# Shaping a minibinder against a bacterial DUF433 protein

The target is a bacterial DUF433 domain-containing protein, possibly a single domain of it, and the binder is a 91-residue minibinder.

Target sequence: MPIMATATLDWSDCPLVEVIPGKVSGAPLLKNTRLPVEAITGNYDAFREEGLSPDEAIAETLDCYPEAGLDAIKAILSYRAAHQFQAQL

Starting design: SPLTIDIAPAAPGRPRATLTLDQVRVIAEAARRGEKLPIAVRQGDVVAPATARPNTKPLDGGKMLRVNLQIVYDDPDAPTVAARADVDLRQ

A model of the two together, with the target as the first chain:
């Protein structure tokens, strides 16, 4: 199994995430939305790279996707932090 | 016919929008009324129908308006995106 080229985070244990065949090509989505989890994590990372603090980056991510909600954004980021080494196997 | 909004990649899931002042006026009015807009999203040679939920925020300095468009495409397989433009209101 290739480690770096195809490794992705396994979201199947995250209760806020759904993977539904035929919905956004099976991408991990925030539950009951068409918002890819990677849009949340990617925007957070981009804001952090711009120099925003963690709290500021979360607030800016919420401004982009207000219907995601603050608690969901925080939970997604916490899940990634806890599981990111699995994605590198 | 709906507004055609040009986008280009910038951040994951958050493309940069390029808006004319006429488009900004239409978008800002919809945002004030809490209304969604039918739009066409153009990226390169591809044009796709969508619905935008706009919001606006004056930026510090008083000269700029941040326009955020939460875009849901008609295509059910397309992801939600948030297009953003920071617009100089004096042009």
């Amino acid at each position: 199994m290739p480690i770096m080229a195809t490794a992705t985070l396994d979201w199947s244990d995250c209760p806020l995430v759904e993977v539904i065949p035929g919905k956004v090509s099976g991408a991990p989505l925030l539950k009951n939305t068409r918002l890819p989890v990677e849009a949340i994590t990617g925007n957070y990372d981009a804001f952090r790279e711009e120099g925003l603090s963690p709290d500021e980056a979360i607030a800016e991510t919420l401004d982009c996707y207000p219907e995601a909600g603050l608690d969901a954004i925080k939970a997604i980021l916490s899940y990634r932090a806890a599981h990111q080494f699995q994605a590198q196997l | 016919s709906p507004l055609t909004i040009d986008i280009a990649p910038a951040a994951p899931g958050r493309p940069r929008a390029t808006l004319t002042l006429d488009q900004v006026r239409v978008i800002a009015e919809a945002a004030r009324r809490g209304e969604k807009l039918p739009i066409a999203v153009r990226q390169g040679d591809v044009v796709a129908p969508a619905t935008a939920r706009p919001n606006t925020k004056p930026l510090d300095g008083g000269k700029m308006l941040r326009v955020n468009l939460q875009i849901v495409y008609d295509d059910p397989d397309a992801p939600t995106v948030a297009a953003r433009a920071d617009v100089d209101l004096r042009q």

Every structure and binding outcome here is computed; none is measured.

The binder lays three strands against an acidic, largely helical patch. Its R53 pairs with target E67, K57 with target D63, and R66 and R84 with target E60. Binder Q70 hydrogen-bonds to target E67, and binder A82 rests on target C64 and Y65. One binder loop, spanning positions 75 to 80, gathers backbone groups around target R34. Another, carrying P12 to R14, lies near target N43.

Each trial alters the working design, the best so far, and is compared with it.

## Trial 1: D77N

With D77N, the binder is predicted to bind far more strongly. The loop aspartate only grazes target G22, V24 and R34, whereas asparagine hydrogen-bonds to the V24 backbone. An amide can donate to a backbone carbonyl, which a carboxylate cannot. This bond comes and goes in later models, so it may be only part of the explanation. N77 is carried forward.

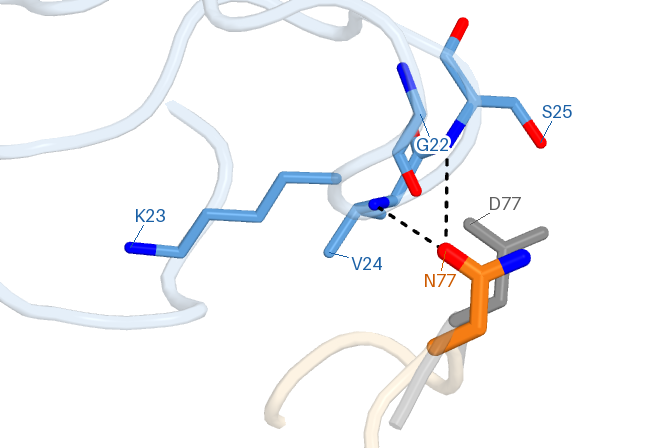
D77N beside target G22, K23, V24 and S25, with the old side chain gray, the new one orange and target residues blue. The close-ups each come from a single predicted structure, whose polar contacts are dashed; a bond that most other predictions lack is treated as absent in the text.

## Trial 2: A82N

If A82N is adopted, predicted binding falls far below that of the working design. Asparagine keeps alanine's packing on target C64 and Y65 and adds a hydrogen bond to the C64 backbone. However, binder N55 and N68 lose contact with target D63, suggesting that extra bulk here displaces the neighbouring strands. A82 stays.

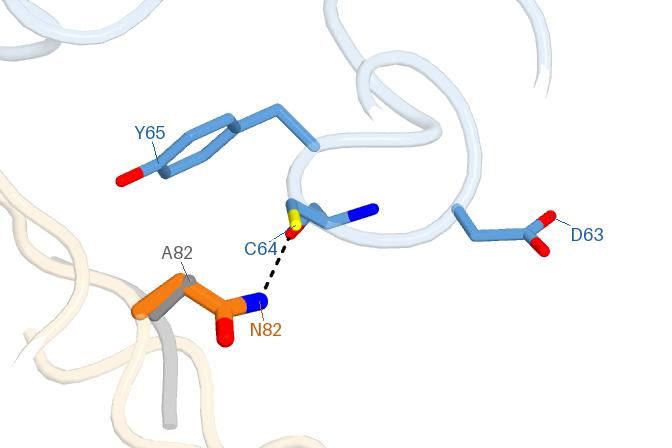
A82N with target D63, C64 and Y65.

## Trial 3: N68Y and P79A

Together, N68Y and P79A are a predicted gain for binding. On its strand, binder N68 packs only on target D63. The longer tyrosine covers target E60, D63 and C64 and hydrogen-bonds to E60, combining a broad ring with a polar tip. In the loop, A79 keeps proline's contact with target P36 but loses V24. Neither substitution is tested alone, and both are kept.

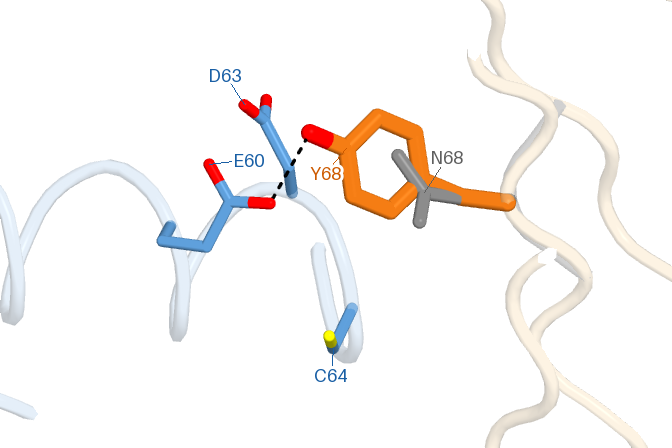
N68Y with target E60, D63 and C64.

## Trial 4: T80E

With T80E applied, predicted binding is greatly reduced. Both residues pair backbone to backbone with target R34 and pack on L35. Glutamate, however, loses threonine's additional bond to the R34 backbone and its packing on target Y65, and forms no salt bridge with the arginine. The site appears to suit a short hydroxyl-bearing side chain, and T80 remains.

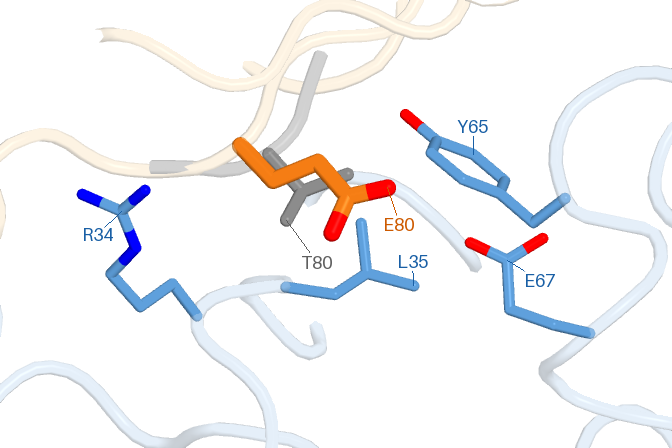
T80E with target R34, L35, Y65 and E67.

## Trial 5: V46R and V81I

The changes V46R and V81I leave the modelled hold about the same. Binder position 46 makes no lasting target contact as either residue, and position 81 merely brushes target Y65 before and after. Both strand positions seem peripheral, and neither substitution is kept.

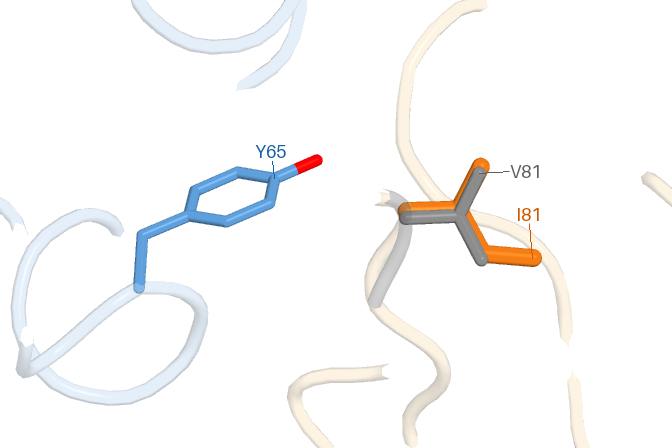
V81I beside target Y65.

## Trial 6: R14H and K57Y

Modelling R14H with K57Y suggests much poorer binding. Binder R14 now forms a salt bridge with target E50, and K57 with target E60 and D63. Histidine hydrogen-bonds to target N43 instead, and tyrosine to D63 alone. Largely neutral rings probably replace cations poorly on this acidic surface, though the blame cannot be divided. Both are dropped.

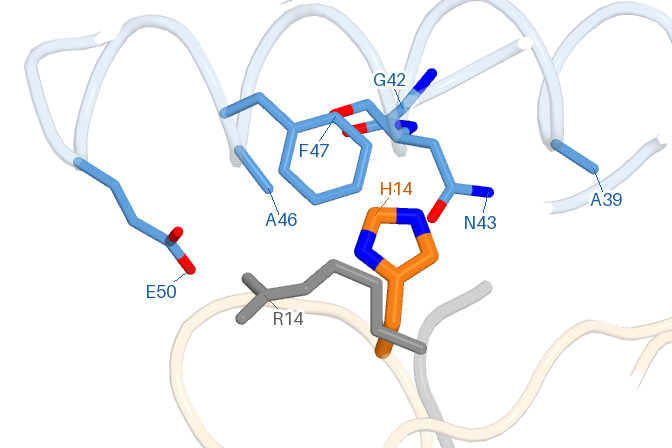
R14H with target A39, G42, N43, A46, F47 and E50.

## Trial 7: P12R, R53K and N55T

A binder carrying P12R, R53K and N55T is predicted to bind more strongly. Proline has no stable contact by this stage, while arginine reaches target E49 in a salt bridge. K53 extends the packing on target P66 to E67. T55 trades asparagine's side-chain bond with target D63 for a backbone bond and packing. Elsewhere, binder K36 pairs with target E67, and binder Y68 reaches F47. The credit belongs to the set, and all three join the working design.

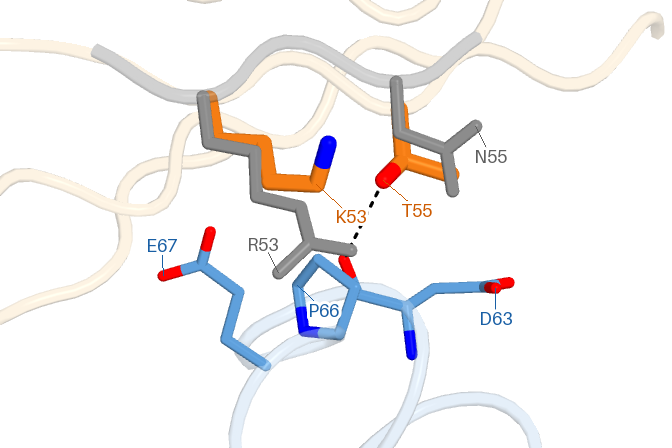
R53K and N55T with target D63, P66 and E67.

## Trial 8: K53D, Q70K and T80Q

Should K53D, Q70K and T80Q go ahead, the working design is expected to remain by far the better binder. The variant has no reliable placement, so its contacts are unknown. It puts an acid near target E67, replaces the glutamine bonded to that residue, and removes the threonine at target R34. Any of these could be responsible, and none is retained.

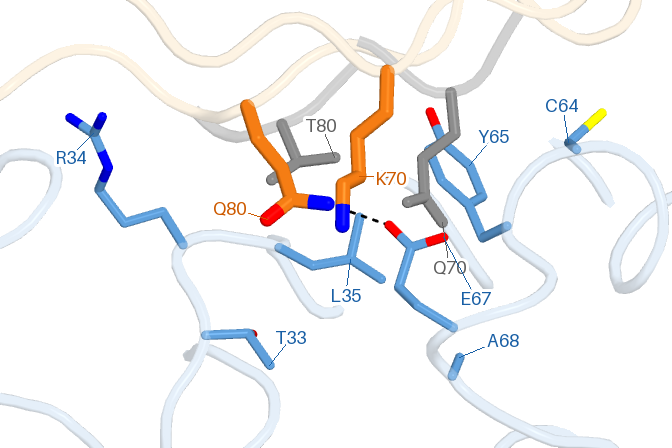
T80Q and Q70K with target T33, R34, L35, C64, Y65, E67 and A68.

## Trial 9: G13A

G13A registers as a large predicted loss. The loop glycine makes no steady contact, and alanine only skims target A46, yet binder T55 and Y68 lose packing on target D63 and F47. Local contacts do not explain this. Glycine may permit a backbone shape that positions the flanking arginines, and it stays.

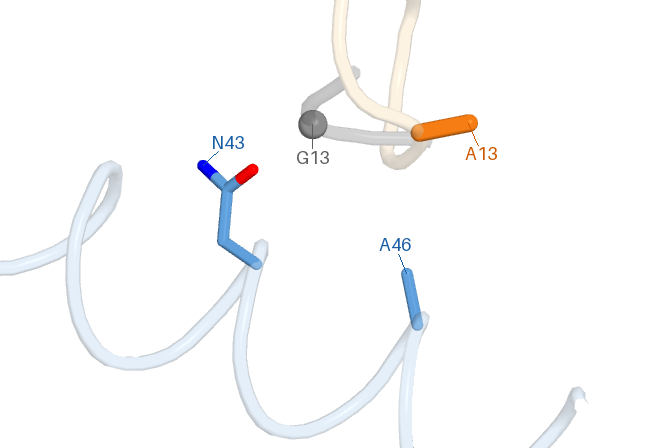
G13A beside target N43 and A46.

## Trial 10: D75Y

With D75Y in place, binding is expected to be much weaker, and the binder finds no dependable pose. D75 hydrogen-bonds to target R34 through its backbone, which tyrosine could do in principle. The aspartate side chain may therefore help shape the loop. It is retained.

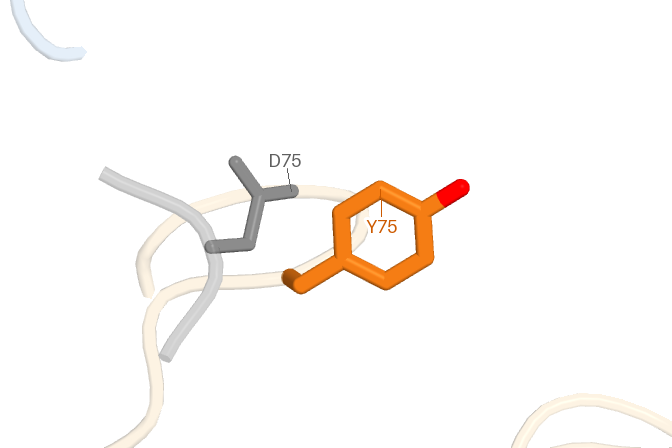
D75Y laid onto the earlier design's pose, with no target residue close enough to be drawn.

## Trial 11: R14F, Y68I and V81I

Combining R14F, Y68I and V81I makes the computed hold far looser. F14 packs on target N43, F47 and C64 but gives up the E50 salt bridge. I68 touches only target C64, losing tyrosine's wider coverage and its bond to E60. I81 again just brushes target Y65 and, given trial 5, is the least likely cause. Hydrophobic contact alone seems insufficient, and the set is discarded.

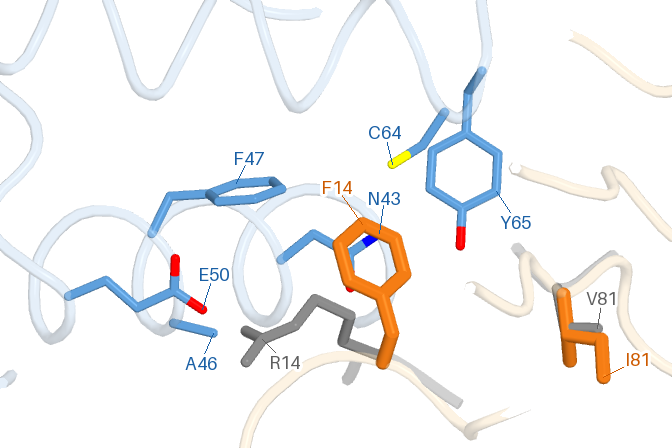
R14F and V81I with target N43, A46, F47, E50, C64 and Y65.

## Trial 12: G13K, K53Q and A79V

Predictions for G13K, K53Q and A79V together indicate much poorer binding, with no trustworthy pose. The set removes the loop glycine, neutralizes the lysine lying on target P66 and E67, and enlarges the residue on target P36. Trial 9 makes the glycine a plausible cause without clearing the others. None is kept.

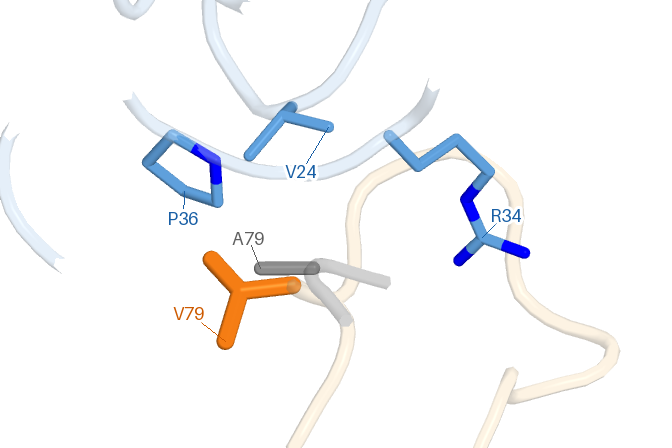
A79V with target V24, R34 and P36.

## Trial 13: K53F, R66M and V81S

The variant with K53F, R66M and V81S is predicted to bind far more weakly. F53 leaves target P66 and E67, M66 loses the salt bridge to target E60, and S81 remains marginal beside target Y65. Binder T55 also releases target D63. Exchanging two cations for hydrophobic groups plausibly mismatches the acidic patch. The working design stands.

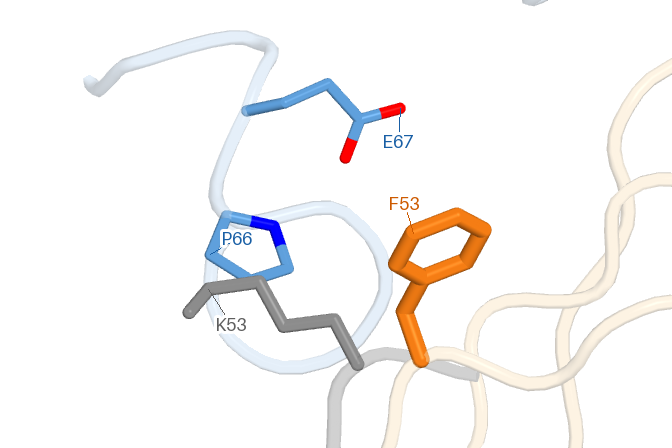
K53F beside target P66 and E67.

## Trial 14: T55S

If T55S is made, the working design is expected to outperform it by a wide margin. Threonine packs on target D63 and bonds to its backbone, while serine scarcely touches it. Binder K36 also loses target E67, and binder Y68 loses F47. Threonine's methyl group probably seats the hydroxyl, and its branching favors a strand conformation. T55 stays.

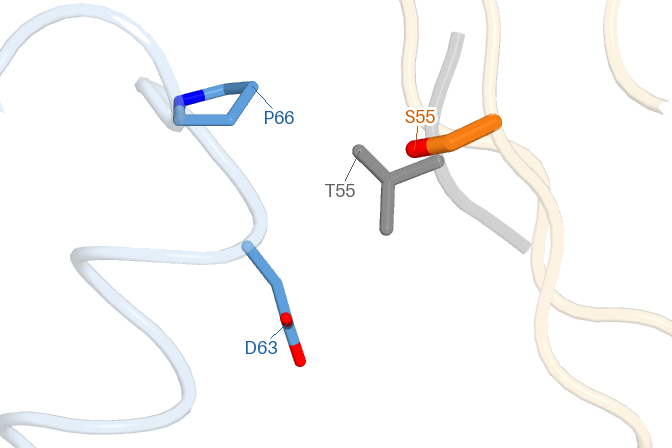
T55S with target D63 and P66.

## Trial 15: R14Y

R14Y amounts to a predicted loss for binding. Tyrosine preserves the packing on target F47 and gains a backbone bond to N43, but the E50 salt bridge becomes a neutral hydrogen bond. Binder T55 loses its D63 contacts too. Histidine and phenylalanine also forfeit this bridge, which suggests that charge and reach matter here. R14 remains.

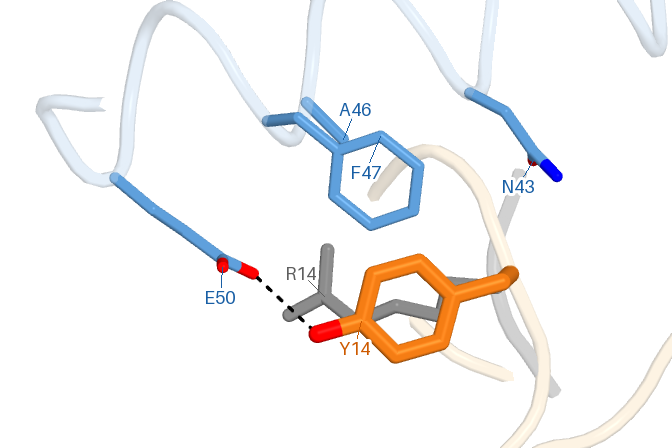
R14Y with target N43, A46, F47 and E50.

## Trial 16: Q70E and V81T

With Q70E and V81T applied, modelled binding drops sharply. Glutamate retains glutamine's packing on target Y65, P66 and E67 and its bond to the E67 backbone. It loses the bond to the E67 side chain, now a like charge. T81, like valine, hardly meets target Y65, so position 70 is the likelier cause. Neither is adopted.

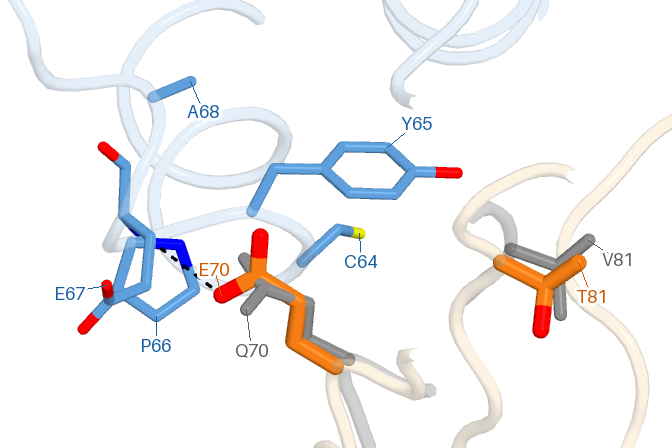
Q70E and V81T with target C64, Y65, P66, E67 and A68.

## Trial 17: Q70N and N77T

Under Q70N and N77T, the predicted hold is looser. N70 still bonds to target E67 and gains a bond to the C64 backbone, but loses the packing along Y65 to E67, probably because it is shorter. T77 pairs backbone to backbone with target V24, which N77 only grazes at this stage. The new bonds apparently do not compensate, and both substitutions are set aside.

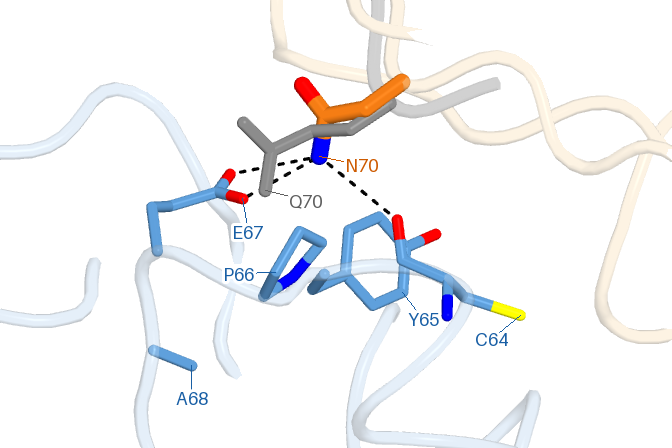
Q70N with target C64, Y65, P66, E67 and A68.

## Trial 18: A82R

Modelling A82R points to far poorer binding and yields no credible pose. Alanine sits against target C64 and Y65, with its backbone bonded to Y65. As with asparagine, a larger side chain probably lacks room, even when its charge complements the wider surface. A82 stays.

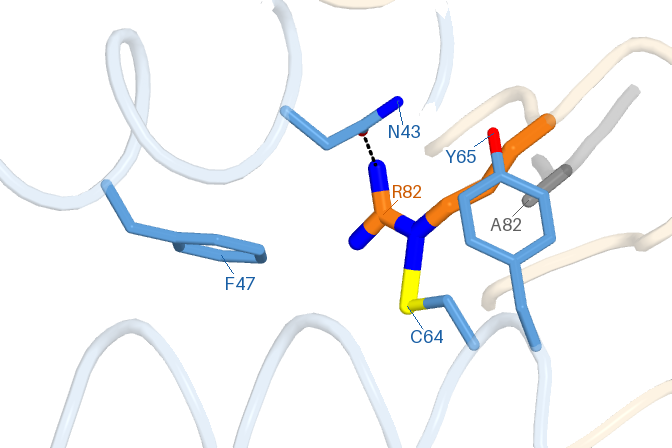
A82R with target N43, F47, C64 and Y65.

## The resulting design

The best design comes from trial 7 and carries P12R, R53K, N55T, N68Y, D77N and P79A. It is predicted to bind far better than the start, with a confidently modelled interface.

Final sequence: SPLTIDIAPAARGRPRATLTLDQVRVIAEAARRGEKLPIAVRQGDVVAPATAKPTTKPLDGGKMLRVYLQIVYDDPNAATVAARADVDLRQ

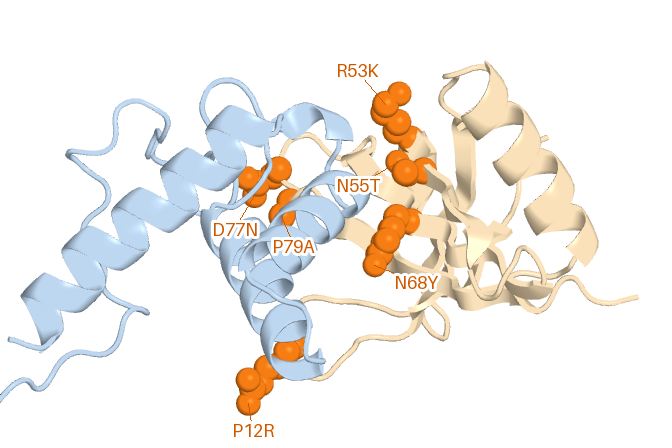
The final complex, with the target pale blue, the binder pale orange and side chains that differ from the start as orange spheres.

## What this target wants

The predictions favor long cations facing the target's acids: binder R12 at E49, R14 and R84 at E50, K57 at E60 and D63, R66 at E60, and K36 and K53 near E67.

Along target E60 to E67, they favor binder side chains that both pack and hydrogen-bond: threonine at 55, tyrosine at 68 and glutamine at 70. Binder position 82 does best as a small alanine against target C64 and Y65.

Around target R34, the models favor a binder loop that offers backbone hydrogen bonds, with aspartate at 75, asparagine at 77 and threonine at 80. Glycine is preferred at binder position 13, despite making no steady contact.

The predictions argue against acids at binder positions 70, 77 and 80, rings in place of interface cations, bulk at 13, 75 or 82, and trimming the side chains at 55 or 70. An added hydrogen bond is a poor trade when the surrounding packing or charge pairing is lost.